The binder covers a surface made mostly of beta strands, where exposed aromatic rings lie among arginines and a few acidic side chains, next to a short loop of glycine, glutamine and serine. This surface belongs to a DUF3127 domain-containing protein from Planctomycetia, and the binder is a nanobody. Every structure and binding effect described here is a computational prediction, not a measurement.

Target sequence: MSDSTVSGQVLLIEPVRSFGQSGFRKRLVVIQQARGKTTNYVPLDFVGDACSSVDDLREGDVIRVTYRLSGRRWQRDETAEVRYFLSVEALSFDFVEDARPPARPSGGSERRASRNAQTADSPF

Starting nanobody: QVQLQESGGGSVQAGGSLRLSCVASGSSVSEFVMDWYRQAPGKQRELVAGIDTIGSIDYGDFVKGRFTISRDNAKNTVYLQMDSLKPEDTAVYYCAAIELGWRDPTITYWGHGTQVTVSS

Predicted structure:
Amino acid sequence: MSDSTVSGQVLLIEPVRSFGQSGFRKRLVVIQQARGKTTNYVPLDFVGDACSSVDDLREGDVIRVTYRLSGRRWQRDETAEVRYFLSVEALSFDFVEDARPPARPSGGSERRASRNAQTADSPF
Amino acid sequence: QVQLQESGGGSVQAGGSLRLSCVASGSSVSEFVMDWYRQAPGKQRELVAGIDTIGSIDYGDFVKGRFTISRDNAKNTVYLQMDSLKPEDTAVYYCAAIELGWRDPTITYWGHGTQVTVSS
């Protein structure tokens, strides 16, 4: 199966949250897309190991996110109305290279998308 | 994980009102189905009111318009306004947060409960 992609500008980055018996990690990132006179907001759940990749993001960054749709069927009990919930699970992202003008070679902040981060261990 | 703390319970005469609060910490209430349940001695726990992640609200049949659930995301708090209270409403009221997991079973987090006593 091929994955789907969505692009937009990072509007909001929330802290990592753990849940479930497994301690599964999620992190919300909202991207925005201009749609004529309106703005479209796409909430993305970065999960598991992908949560740490979000440390490279800043509000304003323009990214292309590879995602899959995750749906949940739920009812409070067997007599209750069945409900469906949808989430967009972010798998990975790339920076959109045309979205940022060239910076000075060692600007110190804009080059964090580089993958020379073998020394980026888990936080203590 | 989310921790829930109820408050606002107490004693009131029939016909009176109380407002229960459930303050959450650790996660936003907007990420859960937030329910109020009650349990009187010798009875099964029953749904009073619930509000889901998209704002759809349910009430138990016995509520008959007397109670109102609401959510304040800025204060990370869910409320239960209880009006026209009857002695039959006497119970321990529990806040519950229901996490709909995609990979794990559904998990329910419970508060410790707050006593509501309605005297004749």

Residues are numbered sequentially along each chain, not by an antibody scheme. Each round mutates the reference, meaning the best nanobody so far, and is judged against it.

## Round 1: S30R+V33I

Does S30R+V33I, in CDR1, hurt or help binding?

Result: It is predicted to help, and the variant becomes the reference. Ser30 has no stable contact, whereas Arg30 forms a salt bridge with target Glu14, despite lying near target Arg17. Ile33, one carbon larger than valine, keeps the packing against target Trp74 and also reaches Phe85. Either mutation could account for the gain.

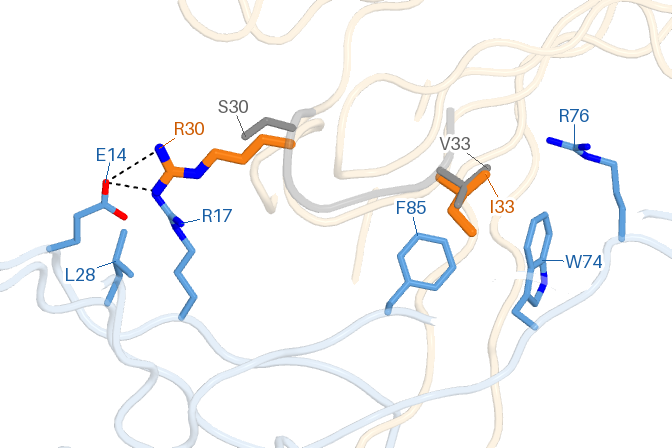
S30R+V33I, with old side chains gray, new ones orange, and target residues, including Glu14, Arg17, Trp74 and Phe85, blue. In every panel, a dashed line is a polar contact in that particular model; the description keeps to bonds found in a majority of the models.

## Round 2: R30N

Does the R30N variant gain or lose affinity?

Result: It loses predicted affinity, so Arg30 stays. The shorter, neutral asparagine makes no lasting contact, which suggests that the salt bridge to target Glu14 is useful in this particular reference.

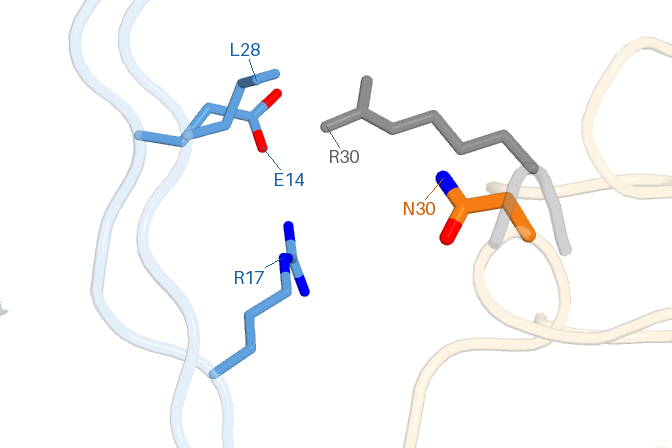
R30N beside target Glu14, Arg17 and Leu28.

## Round 3: G101S

Would G101S, in CDR3, make the nanobody worse or better at binding?

Result: Worse, by prediction, and glycine is kept. Gly101 only grazes target Arg72, while Ser101 hydrogen-bonds to it through the backbone. However, binder Trp102 loses its packing against target Asp45. The loop may need glycine's flexibility more than an extra bond.

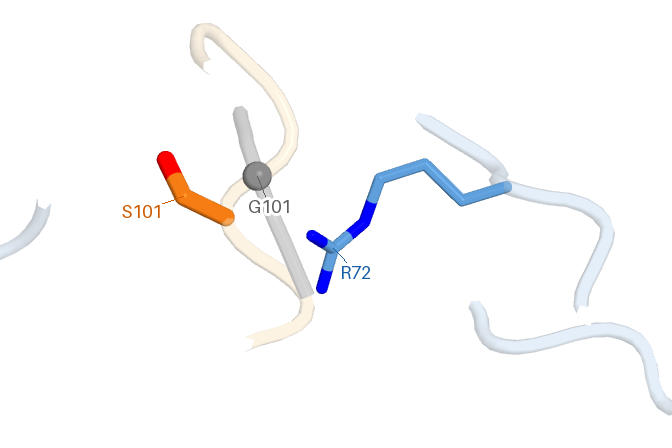
G101S beside target Arg72.

## Round 4: Y109F

What does Y109F, in CDR3, do to complex formation?

Result: It is predicted to leave it about the same, and the reference stands. Tyrosine scarcely meets target Gly20, while phenylalanine, lacking the hydroxyl, rests against Gly20 and Gln21. That added contact brings no evident benefit.

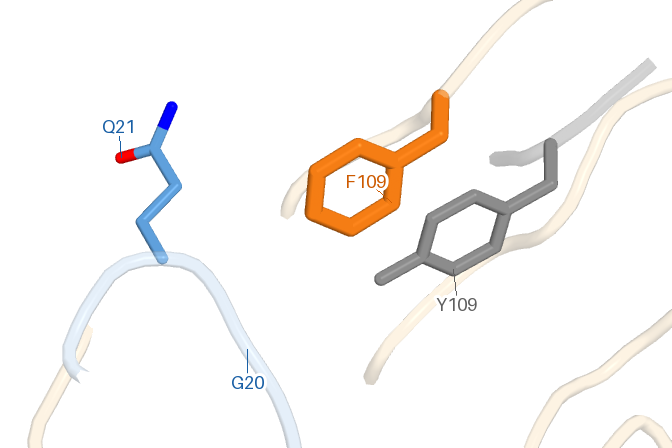
Y109F beside target Gly20 and Gln21.

## Round 5: T53L

Does T53L, in CDR2, hurt or help binding?

Result: It helps in the prediction and is carried forward. Threonine only brushes target Phe85, whereas the longer, nonpolar leucine packs against the ring, as binder Ile54 now does too. In CDR3, Leu100 gains a backbone hydrogen bond to target Arg72 and Asp104 meets target Ser22, while Trp102 leaves target Asp45 and Val47. Better burial of Phe85 is a plausible source of the gain.

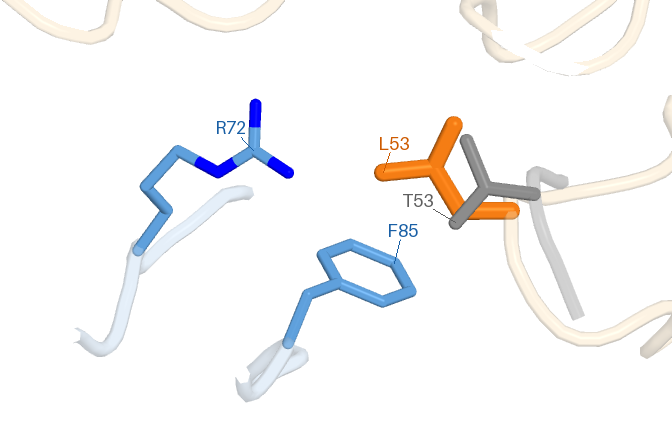
T53L beside target Arg72 and Phe85.

## Round 6: D52Y

Does affinity rise or fall with D52Y, in CDR2?

Result: Predicted affinity falls sharply, and the mutation is dropped. Asp52 forms a salt bridge with target Arg83 and lies against Phe85. Tyrosine touches more of the target, packing against Trp74, Arg83 and Phe85 and hydrogen-bonding to Arg76, but it cannot pair charges. Binder Gln1 gains a hydrogen bond, while the contacts that Ile54, Leu100 and Asp104 acquire in round 5 disappear. The missing charge probably outweighs the added surface.

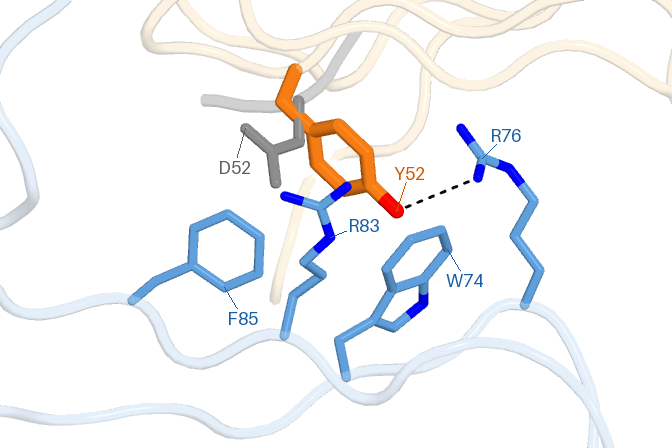
D52Y among target Trp74, Arg76, Arg83 and Phe85.

## Round 7: W102Y

Would W102Y, in CDR3, make binding worse or better?

Result: Neither, as modelled, so Trp102 stays. Both rings lie against target Phe24, Lys26 and Arg72. Tyrosine gives up contact with target Ser87 and adds a hydrogen bond to Lys26, apparently an even trade.

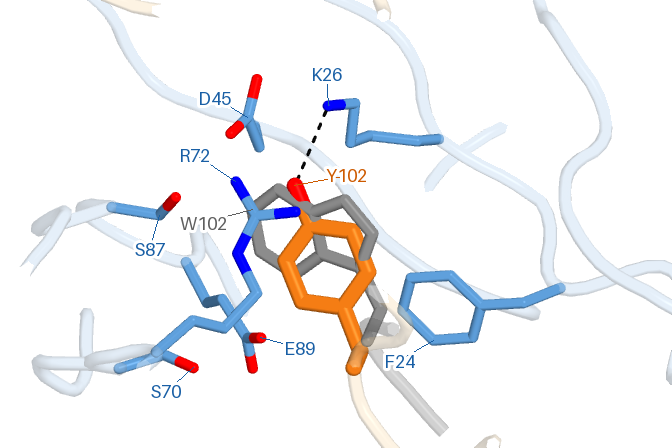
W102Y with target residues including Phe24, Lys26, Arg72 and Ser87.

## Round 8: I33W+L53V

How does I33W+L53V affect complex formation?

Result: Complex formation is predicted to be strongly disfavoured, and both mutations are discarded. In the reference, Ile33 contacts target Trp74 and Phe85, and Leu53 also covers Phe85. The variant cannot be placed reliably, so its contacts are unknown. Tryptophan may crowd the site or valine may fall short of it, but this round cannot separate the two.

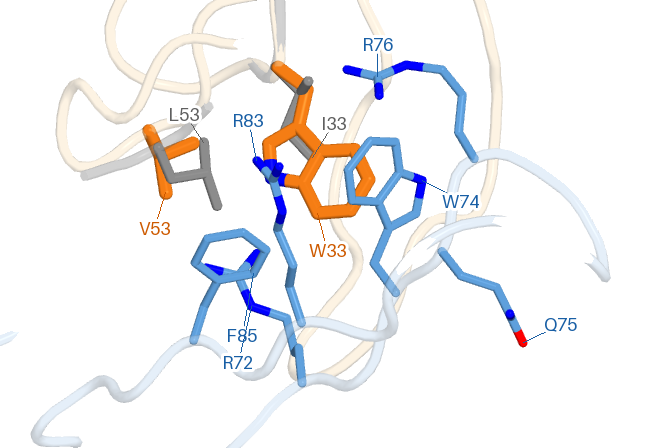
I33W+L53V laid onto the reference's pose, with target residues including Trp74, Arg76, Arg83 and Phe85.

## Round 9: I33Y

Does I33Y alone hurt or help binding?

Result: It is predicted to hurt greatly, so Ile33 remains. Isoleucine's fit against target Trp74 and Phe85 gives way to a complex too uncertain to interpret. Since valine and isoleucine are both accommodated, the space may be too tight for an aromatic ring.

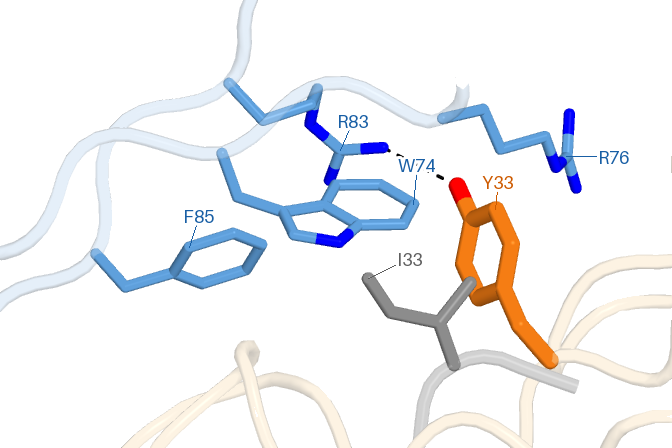
I33Y with target Trp74, Arg76, Arg83 and Phe85.

## Round 10: D52S

Does the D52S variant gain or lose affinity?

Result: It loses a great deal of computed affinity and is set aside. Serine cannot reproduce aspartate's salt bridge with target Arg83, and no dependable binding arrangement emerges. That a small replacement fares badly, like bulky tyrosine, points to charge as the likely requirement.

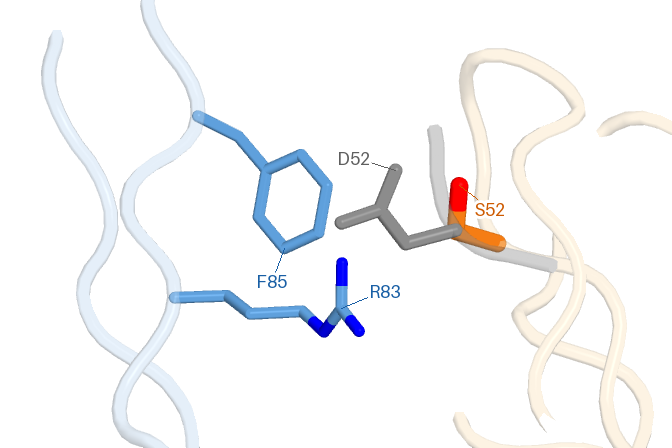
D52S with target Arg83 and Phe85.

## Round 11: D52P

Would D52P make the nanobody worse or better at binding?

Result: Far worse, by prediction, and Asp52 is retained. Proline hardly reaches target Arg83 and no longer packs against Phe85. Binder Ile54 and Asp104 also lose packing, though Glu31 and Trp102 gain some. The absent charge is again the likely cause, perhaps compounded by proline's rigid backbone.

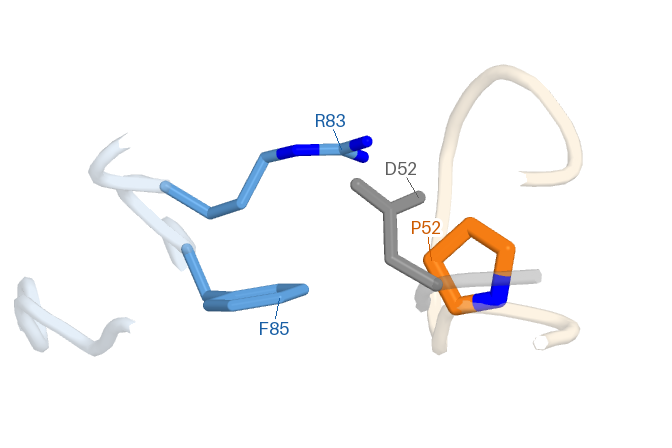
D52P beside target Arg83 and Phe85.

## Round 12: R30N

What does R30N do to complex formation now that the reference carries Leu53?

Result: It is predicted to leave it essentially unaffected, and Arg30 stays. The salt bridge to target Glu14 is lost as in round 2, along with the nearby repulsion from Arg17. The contacts do not explain why the two rounds differ.

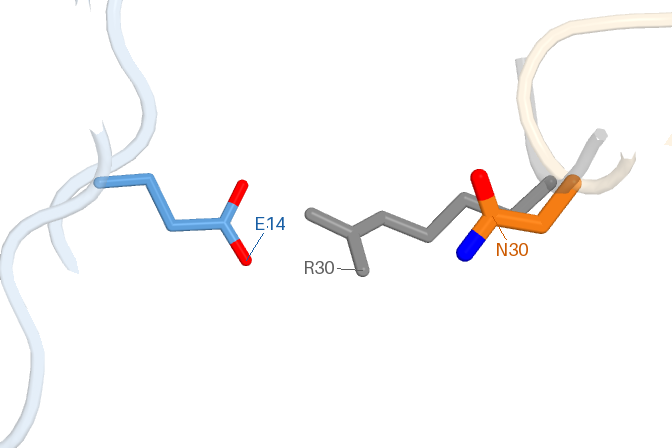
R30N beside target Glu14.

## Round 13: R30S+W102Y

Does R30S+W102Y hurt or help binding?

Result: Neither, in the prediction, and the reference is unchanged. Ser30 lets go of target Glu14. Tyr102 keeps most of tryptophan's packing, exchanges target Ser87 for Phe19, and hydrogen-bonds to Lys26 and Arg72. The effects could cancel, but rounds 7 and 12 suggest that both positions are tolerant.

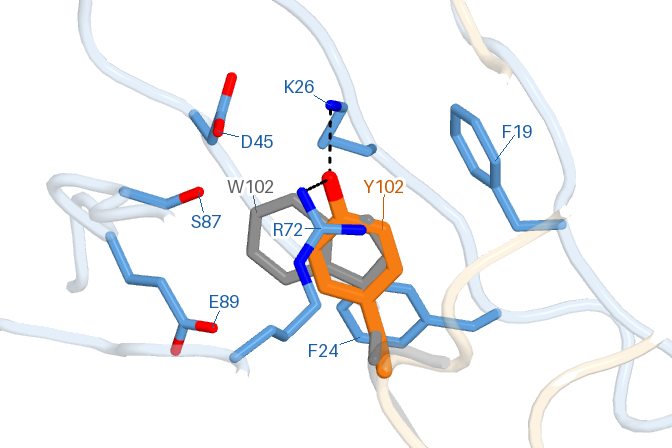
W102Y with target residues including Phe19, Phe24, Lys26 and Arg72.

## Round 14: E31D

Does affinity rise or fall with E31D, in CDR1?

Result: Predicted affinity rises, and the variant becomes the reference. Both acids rest against target Phe19, but Glu31 pairs with target Lys26, whereas the shorter Asp31 pairs with Arg17. This may place the negative charge more usefully, since target Arg17 lies close to the binder's positive Arg30.

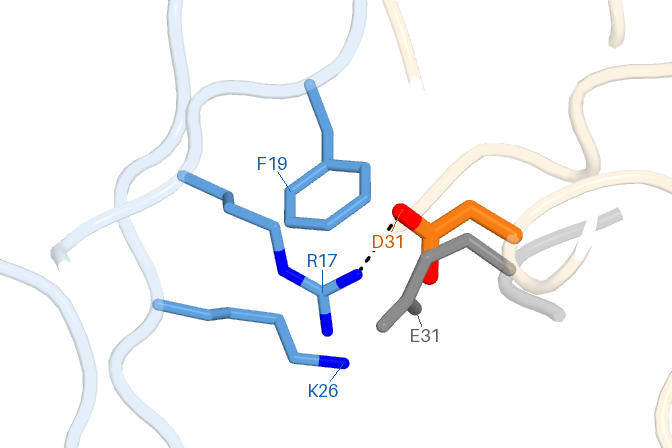
E31D beside target Arg17, Phe19 and Lys26.

## Round 15: L100Q

Would L100Q, in CDR3, make binding worse or better?

Result: Much worse, as modelled, so Leu100 stays. Glutamine still packs against target Arg72, Trp74 and Phe85, and a hydrogen bond to the backbone of Arg73 replaces the one to Arg72. Neighbouring contacts shift, with target Phe85 gaining binder Ile33 but losing Ile54. Burying a polar amide against two aromatic rings probably costs more than its hydrogen bond returns.

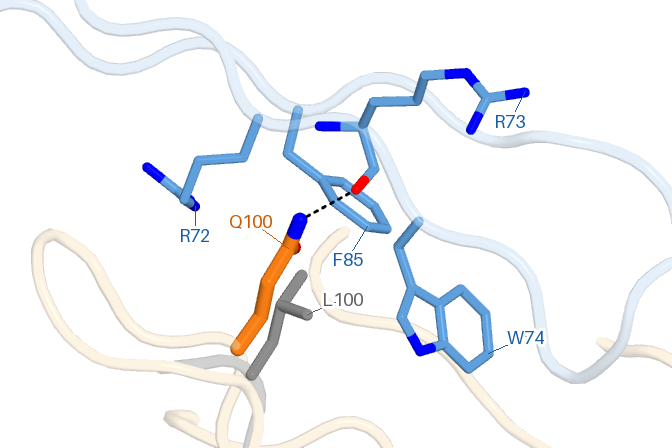
L100Q among target Arg72, Arg73, Trp74 and Phe85.

## Round 16: E99L

How does E99L, in CDR3, affect complex formation?

Result: Complex formation is predicted to be disfavoured, and Glu99 is kept. Leucine preserves the packing against target Phe19 but loses glutamate's hydrogen bond to the backbone of Gly20, and binder Asp104 slips off Gly20 too. New contacts from binder Asp31 and Trp102 to target Lys26 and Ser70, respectively, seem not to compensate for the looser hold on this loop.

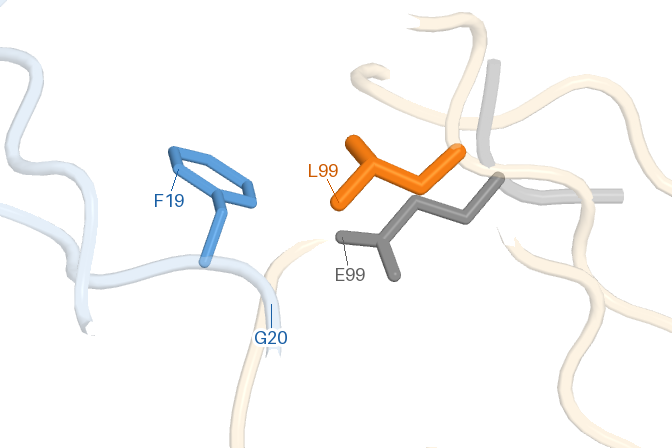
E99L beside target Phe19 and Gly20.

## The resulting design

The best design is the reference from round 14, carrying S30R+E31D+V33I+T53L. Its predicted binding is far better than the starting nanobody's, and its interface is modelled with confidence.

Final sequence: QVQLQESGGGSVQAGGSLRLSCVASGSSVRDFIMDWYRQAPGKQRELVAGIDLIGSIDYGDFVKGRFTISRDNAKNTVYLQMDSLKPEDTAVYYCAAIELGWRDPTITYWGHGTQVTVSS

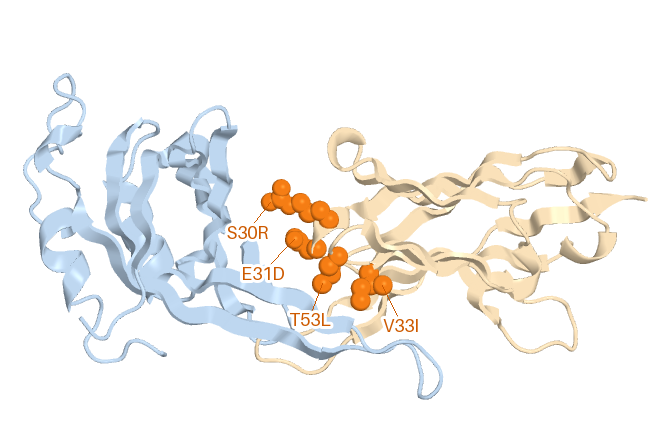
The whole final complex, with the target pale blue, the binder pale orange, and side chains that differ from the start as orange spheres.

## What does this target want from a binder?

The predictions favour aliphatic side chains over the target's Trp74 and Phe85, supplied by binder Ile33, Leu53 and Leu100, with Ile54 alongside. They also favour acids facing the target's arginines, above all binder Asp52 at Arg83, and aspartate over glutamate at binder position 31, near Arg17. Binder Asp35 and Asp58 also pair with target Arg76, though neither is tested by mutation.

In CDR3, the predictions prefer a hydrogen-bonding glutamate at 99 and glycine at 101. They accept tryptophan or tyrosine at 102 and tyrosine or phenylalanine at 109. In CDR1, the benefit of Arg30 is inconsistent.

They argue against removing the charge at binder position 52, placing a large aromatic at 33, or putting a polar amide at 100. Extra contacts alone do not ensure better predicted binding, which seems to depend more on matching charge, size and polarity to each patch of the target.